The target is an HMA domain-containing protein from Bacteroidota.

Target sequence: MKTENILVANLKCSGCANTITNKVGELKGIHSVVVDPEKDMVTVNYEESLSRDIITAKLLSLGYPEATAENGLLTQLKSYASCMIGRMAK

Starting nanobody, numbered sequentially along the chain: QVQLAESGGGLVQPGGSLRLSCSASGGDNKIDIRGWYRQAPGKQRELVASIELNKSQETNYADSVKGRFTISRDNVEKRVYLEMNNLKPEDTAVYYCNAKTNFALYWGQGTQVTVSS

Predicted starting complex, target first:
Amino acid sequence: MKTENILVANLKCSGCANTITNKVGELKGIHSVVVDPEKDMVTVNYEESLSRDIITAKLLSLGYPEATAENGLLTQLKSYASCMIGRMAK
Amino acid sequence: QVQLAESGGGLVQPGGSLRLSCSASGGDNKIDIRGWYRQAPGKQRELVASIELNKSQETNYADSVKGRFTISRDNVEKRVYLEMNNLKPEDTAVYYCNAKTNFALYWGQGTQVTVSS
């Protein structure tokens, strides 16, 4: 049983959590999916027979690419900065 | 951390009966156990029965189990039951309960049901 905290881009709308939990939760080997929109994070608990790559590919296909070292920190910073500049829903 | 616990699985002969139970621990009181799924070897996980949390407690069943299985909810204890009667070899599978919130989805670890002569 493995637990992964996956930072994702584009986690901006209130409906994103429902889509992610439903679609990722249907993958064979998933035990739980928890979405934290404030941290742009998807936490999955899954059987070792399922691979992390399958989970991240599913997220990508839904429009939520992982924030990796190549694009994750930079994409997260750019996305966060853009969000802070003009669209405080708070 | 939410954990779902299934119980009541086992080995039975065709025509036998089992009662599955699902409960949640480690979460707040708003965990909504939605129903039961099953997965046979080599097959996709399929819905068996669901029960709505709303006032009507509307139920849904897979066609293959209608008339044989009954889902029910104990709202006080937050438990969901699956009464399985007239079991057939095709009902052999791991049975999972499912719970969901607005931001989370949980599966139980599963309970094995084996129907064989």
């Amino acid at each position: 049983m493995k637990t992964e905290n996956i930072l994702v881009a584009n986690l901006k709308c209130s409906g994103c959590a429902n889509t992610i939990t439903n679609k990722v939760g249907e993958l064979k080997g998933i035990h739980s999916v928890v979405v934290d929109p404030e941290k742009d994070m998807v936490t999955v608990n899954y059987e070792e027979s399922l691979s992390r790559d399958i989970i991240t590919a599913k997220l990508l296909s839904l429009g939520y690419p992982e924030a990796t070292a190549e694009n994750g920190l930079l994409t997260q910073l750019k996305s966060y900065a853009s969000c802070m500049i003009g669209r405080m829903a708070k | 951390q939410v954990q779902l616990a299934e119980s009541g699985g086992g080995l039975v002969q065709p025509g036998g009966s089992l009662r599955l139970s699902c409960s949640a621990s480690g979460g707040d009181n708003k965990i909504d156990i939605r129903g039961w799924y099953r997965q046979a070897p080599g097959k996709q996980r399929e819905l068996v029965a669901s029960i709505e949390l709303n006032k009507s407690q509307e139920t849904n069943y897979a066609d293959s189990v209608k008339g044989r299985f009954t889902i029910s909810r104990d709202n006080v204890e937050k438990r969901v039951y699956l009464e399985m009667n007239n079991l057939k070899p095709e009902d052999t599978a791991v049975y999972y309960c499912n719970a969901k919130t607005n931001f989370a989805l949980y599966w139980g670890q599963g309970t094995q049901v084996t129907v064989s002569s």

All structures and binding effects here are computed predictions, and none has been measured.

## Trial 1

Problem: In the binder's CDR3 loop, F103 packs against target A17 and P37, and A104 against target V34. What does F103T+A104E do?

Solution: It comes out ahead in the prediction and becomes the baseline. T103 retains the A17 contact and a backbone hydrogen bond to target V35, while E104 still meets V34. An aromatic ring at 103 appears unnecessary.

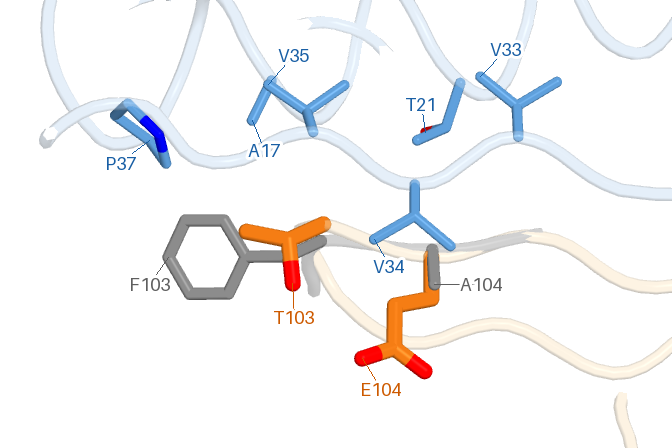
F103T+A104E near target A17, V34, V35 and P37, with old side chains gray, new ones orange and target residues blue. The close-ups each come from a single predicted structure, whose polar contacts are dashed; the text goes by what most predictions agree on, which may be fewer bonds.

## Trial 2

Problem: Binder R34, in CDR1, hydrogen-bonds to target N22, and N102 bonds backbone to backbone with target N18. How does R34G+N102I fare?

Solution: The prediction is about level, so the baseline stays. G34 has no steady contact, while I102 keeps the backbone bond and packs against target S14. Gains and losses may cancel.

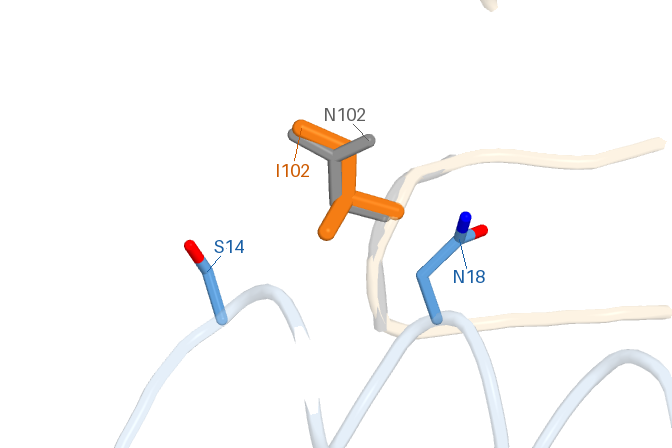
N102I beside target S14 and N18.

## Trial 3

Problem: Binder K100 hydrogen-bonds to target N18 and T21, and N102 to the N18 backbone. What follows from K100S+N102M?

Solution: The variant comes out far behind, with no reliable predicted placement. Serine may be too short to replace lysine's bonds to the target helix, but neither mutation is isolated.

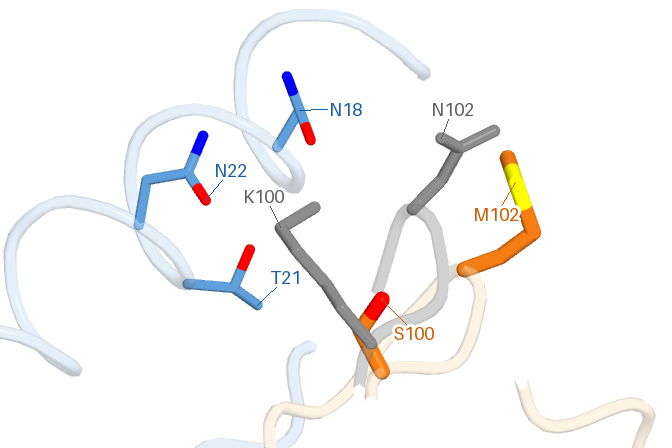
K100S+N102M overlaid on the baseline pose, near target N18, T21 and N22.

## Trial 4

Problem: Binder R34 bonds to target N22, while T101 only grazes target T21. What happens with R34M+T101S?

Solution: This pair falls far behind in the prediction, and its binding position is uncertain. Losing arginine's bond is an incomplete explanation, since trial 2 tolerated that.

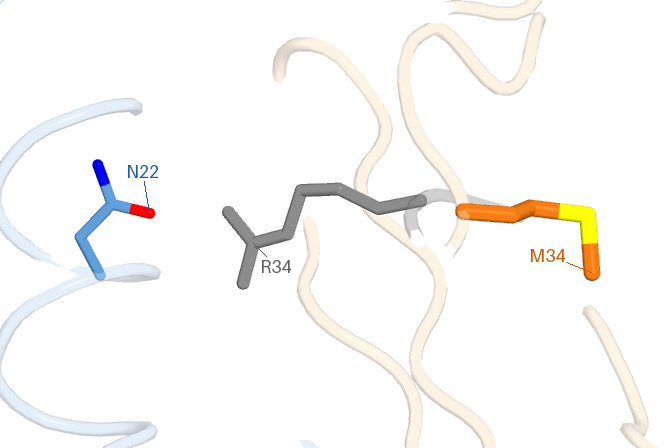
R34M overlaid on the baseline pose, near target N22.

## Trial 5

Problem: Binder K100 bonds to target N18 and T21, T101 brushes T21, and L105 packs against it. How does K100R+T101S+L105M compare?

Solution: Although each mutation is chemically mild, the combination comes out far behind. The prediction settles on no dependable arrangement, so contacts offer no explanation.

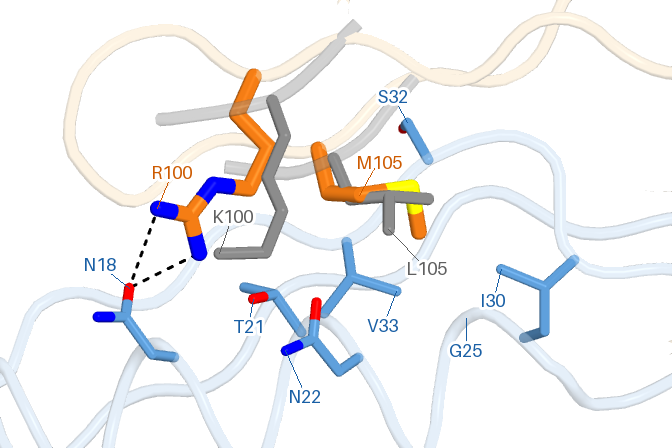
K100R+L105M near target N18, T21, N22 and V33.

## Trial 6

Problem: Binder K100 bonds to target N18 and T21, L105 pairs its backbone with target V33, and Y106 rests on target S32. What about K100P+L105P+Y106F?

Solution: The prediction puts it far behind, without a trustworthy docking position. Proline lacks a backbone NH, so P105 plausibly disrupts pairing with the target strand.

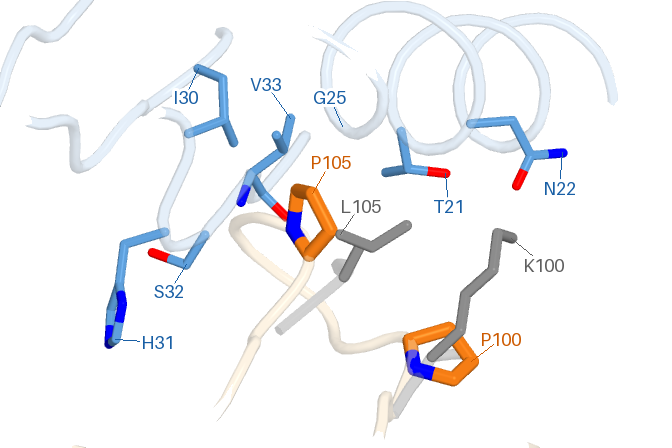
K100P+L105P overlaid on the baseline pose, near target T21, G25 and V33.

## Trial 7

Problem: Binder D32 and I33, in CDR1, make no steady target contact, and L105 packs against target T21. What does D32K+I33T+L105M bring?

Solution: The variant comes out ahead and is the new baseline. K32 and T33 make no lasting contact either, but M105 spreads across target T21, N22 and G25. Binder T103 gains a backbone bond to T21 and leaves target A17, while binder K100 loses its hydrogen bonds. Flexible methionine may fit the helix better, though the CDR1 mutations could contribute indirectly.

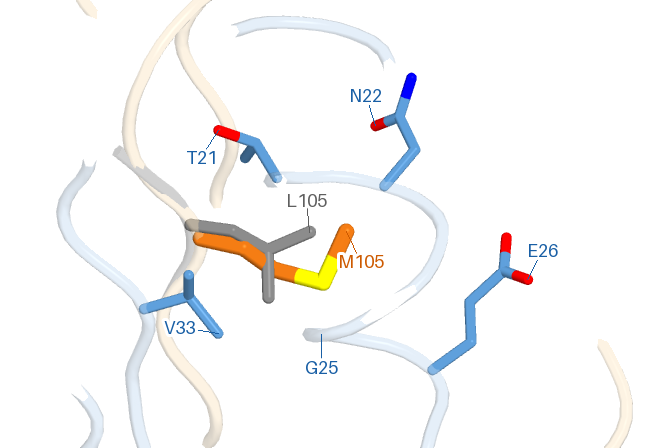
L105M beside target T21, N22 and G25.

## Trial 8

Problem: Binder N102 bonds to the backbone of target N18, E104 packs on target V34, and Y106 on target S32. How does N102G+E104Y+Y106F do?

Solution: It lands far behind in the prediction, with its placement unresolved. Extra flexibility at 102, bulk at 104 or the missing hydroxyl at 106 could each be responsible.

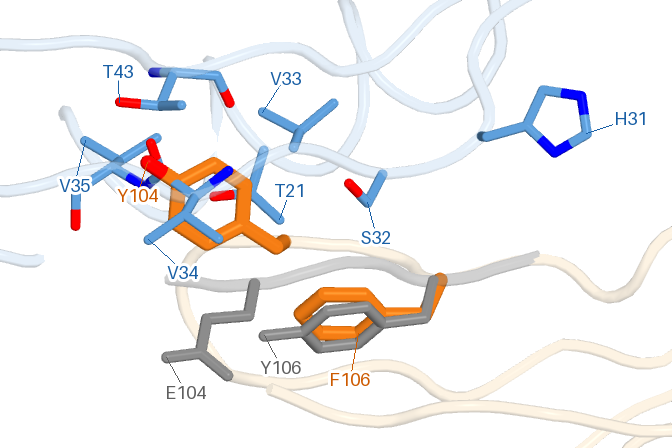
E104Y+Y106F overlaid on the baseline pose, near target S32 and V34.

## Trial 9

Problem: Binder N102 bonds to target N18, M105 covers target T21, N22 and G25, and Y106 meets target S32. Where does N102F+M105L+Y106I stand?

Solution: It comes out far behind. The backbone bonds persist and I106 still touches S32, but L105 packs only against G25. Reduced helix coverage or loss of the tyrosine ring may matter.

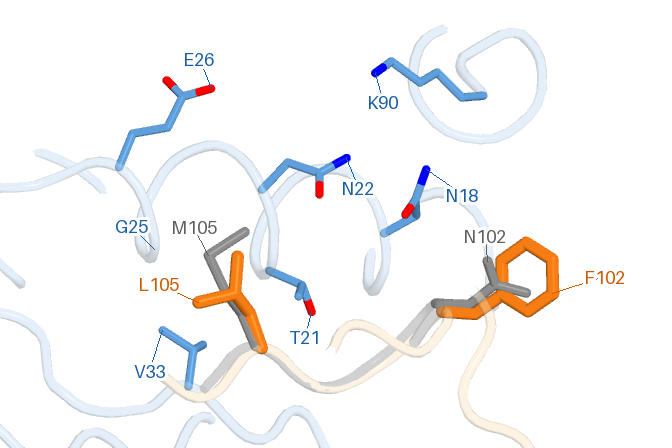
N102F+M105L near target N18, T21 and G25.

## Trial 10

Problem: Binder Q57, in CDR2, has no steady contact, E104 meets target V34, and M105 lies along the target helix. What results from Q57S+E104A+M105K?

Solution: The prediction leaves it far behind. S57 makes no lasting contact and A104 keeps V34, but K105 packs only on target T21. Binder N102 and T103 lose their bonds to target N18 and T21. A charge at 105 may unsettle the loop.

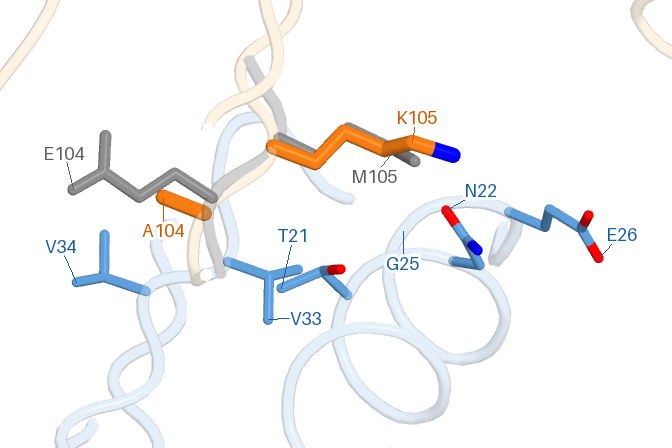
E104A+M105K near target T21, G25 and V34.

## Trial 11

Problem: Binder Q57 lacks steady contact, T101 grazes target N18 and T21, and E104 packs on target V34. What is the effect of Q57G+T101S+E104A?

Solution: This set comes out ahead in the prediction and is carried forward as the baseline. The new residues have essentially the old contacts, leaving the gain unexplained. Since E104A also appeared in trial 10, M105K becomes the likelier cause of that loss.

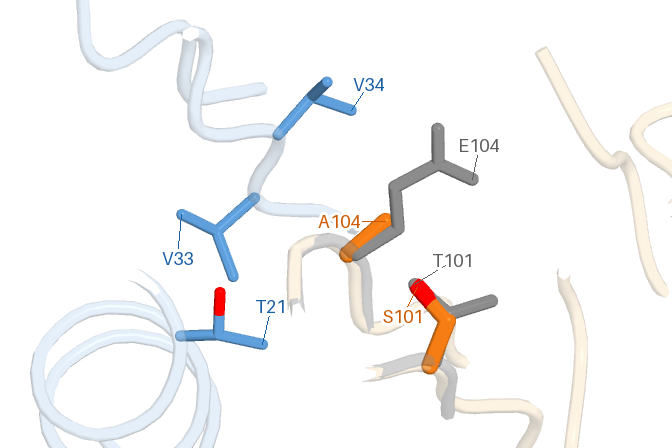
T101S+E104A near target T21, V33 and V34.

## Trial 12

Problem: Binder K55, in CDR2, has no steady contact, and K100 now just brushes target N22. What does K55E+K100R do?

Solution: The two designs come out about even, and the baseline stands. E55 makes no stable contact, while R100 hydrogen-bonds to N22 and forms a salt bridge with target E26. The cost of shedding water may offset these polar gains.

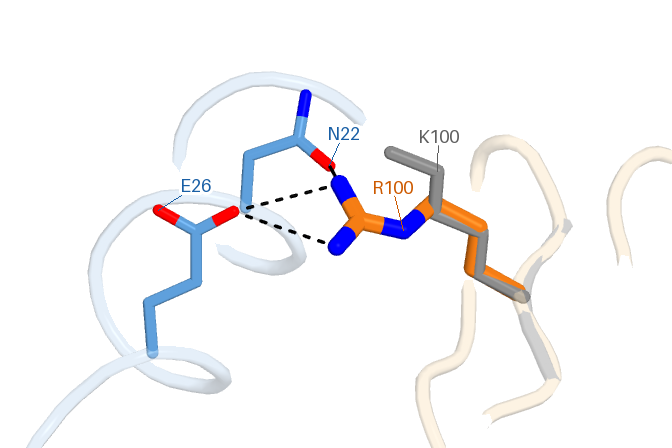
K100R beside target N22 and E26.

## Trial 13

Problem: Binder S101 grazes target N18 and T21, and the T103 backbone bonds to target T21 and V35. How does S101L+T103V fare?

Solution: It comes out behind in the prediction. V103 keeps those bonds and adds packing on V35, but L101 has no steady contact and binder N102 loses its bond to N18. The more hydrophobic pair may shift the loop.

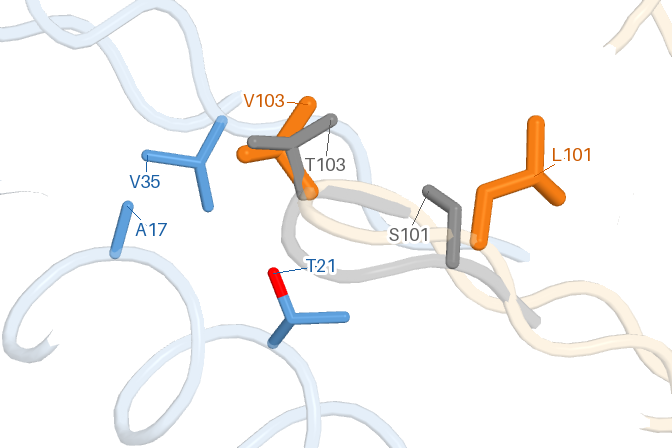
S101L+T103V near target A17, T21 and V35.

## Trial 14

Problem: Binder I31, in CDR1, has no steady contact, and K100 lightly touches target N22. What about I31L+K100R?

Solution: The prediction shows little change, so neither mutation is kept. L31 makes no lasting contact, and R100 again reaches target N22 and E26 without evident benefit.

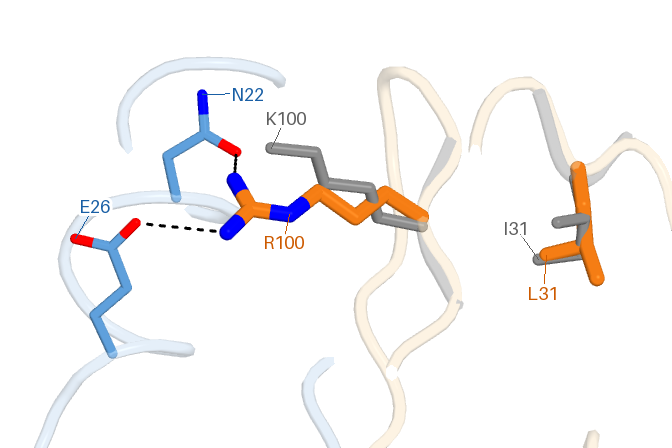
I31L+K100R, with target N22 and E26.

## Trial 15

Problem: Binder D28 and I31, both in CDR1, lack steady contacts, and K100 skims target N22. How does D28T+I31L+K100R compare?

Solution: It finishes level with the baseline, which stays. Only R100 engages the target, through N22 and E26. Similar results with different partners suggest that arginine is close to neutral here.

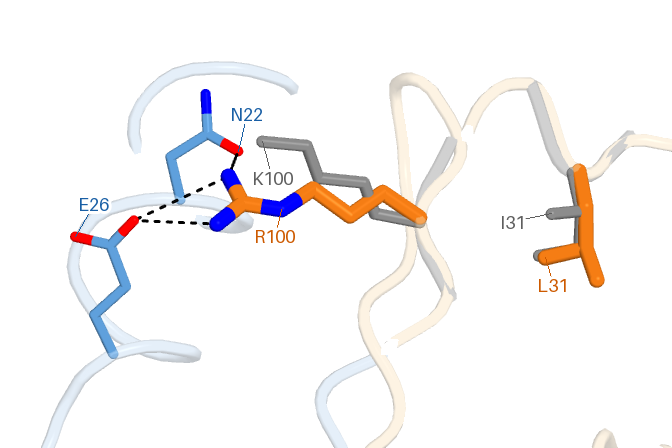
I31L+K100R near target N22 and E26.

## Trial 16

Problem: Binder K100 and S101 graze the target helix, while Y106 packs on target S32 and V34. What comes of K100Q+S101N+Y106E?

Solution: The variant comes out far behind. Q100 and N101 remain marginal, and E106 bonds to target H31 and keeps S32 but loses V34. Binder T103 also loses its bond to target T21. Glutamate probably covers the strand less well than tyrosine's ring.

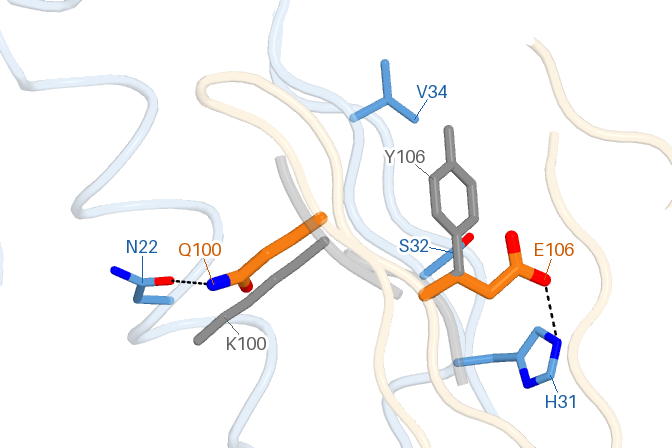
K100Q+Y106E near target N22, H31, S32 and V34.

## Trial 17

Problem: Binder N102 bonds to target N18, M105 now packs on target G25, and Y106 on target S32 and V34. What does N102Y+M105I+Y106Q do?

Solution: Far behind is where the prediction places it. Y102 adds packing on N18, and I105 trades G25 for target T21 and V33. Q106 bonds to target H31 but gives up tyrosine's packing, which again may be the costly part.

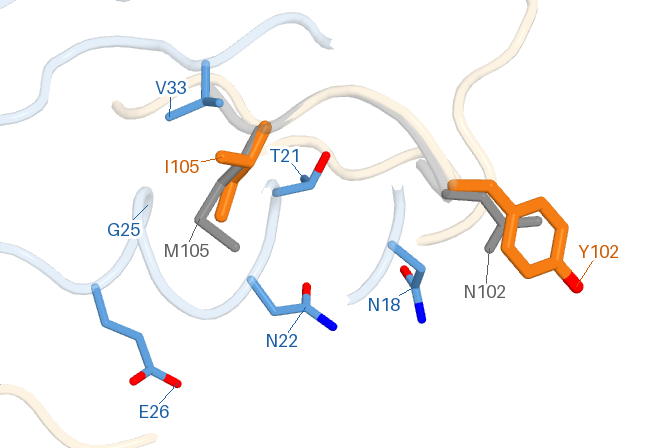
N102Y+M105I near target N18, T21, G25 and V33.

## Trial 18

Problem: Binder S101 brushes target N18 and T21, T103 bonds to target T21 and V35, and M105 meets target G25. How does S101G+T103L+M105Y do?

Solution: It comes out behind. G101 stays marginal, L103 reaches target P37 but loses the T21 bond, and Y105 covers T21, N22 and G25. Binder A104 leaves target V34, suggesting that added bulk displaces the loop.

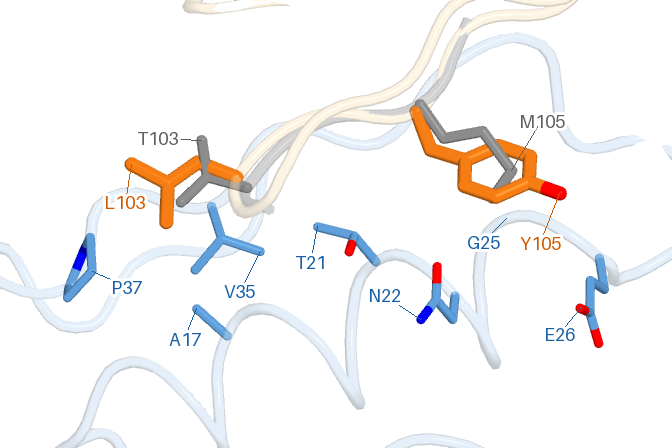
S101G's companion mutations T103L+M105Y near target T21, N22, G25 and P37.

## The final design

The best design comes from trial 11 and is far ahead of the start in the prediction, with a confidently modelled interface. It carries D32K+I33T+Q57G+T101S+F103T+L105M, and position 104 is back to alanine.

Final sequence: QVQLAESGGGLVQPGGSLRLSCSASGGDNKIKTRGWYRQAPGKQRELVASIELNKSGETNYADSVKGRFTISRDNVEKRVYLEMNNLKPEDTAVYYCNAKSNTAMYWGQGTQVTVSS

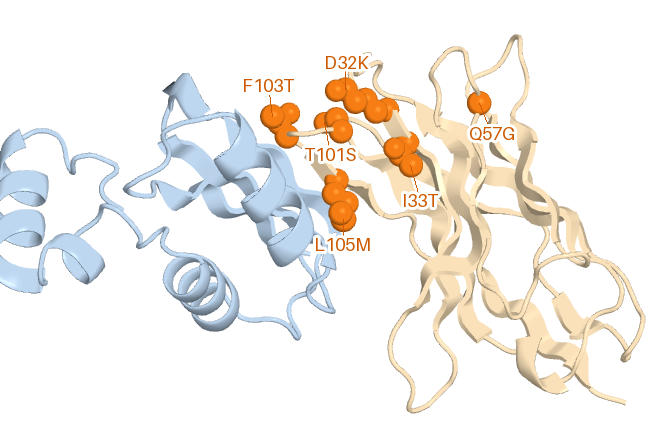
The final complex, with the target pale blue, the binder pale orange and side chains that differ from the start as orange spheres.

## What this target wants

The predictions favor a CDR3 that pairs with the target's strand while lying against its helix. The backbones of binder T103, M105 and framework W107 bond to target V35, V33 and H31, and that of N102 to target N18. W107, never varied, also packs on H31 and bonds to target G25.

The favored side chains are small at 101, threonine at 103, alanine at 104 against target V34, flexible and uncharged methionine at 105 against the helix, and tyrosine at 106 over target S32 and V34. Position 100 accepts lysine or arginine, with no predicted reward for the salt bridge.

The predictions argue against replacing Y106, putting proline or a charge at 105, or adding hydrophobic bulk at 101 and 103. These preferences are inferred from combined mutations, and context matters: each mutation in trial 5 is tolerated in another combination.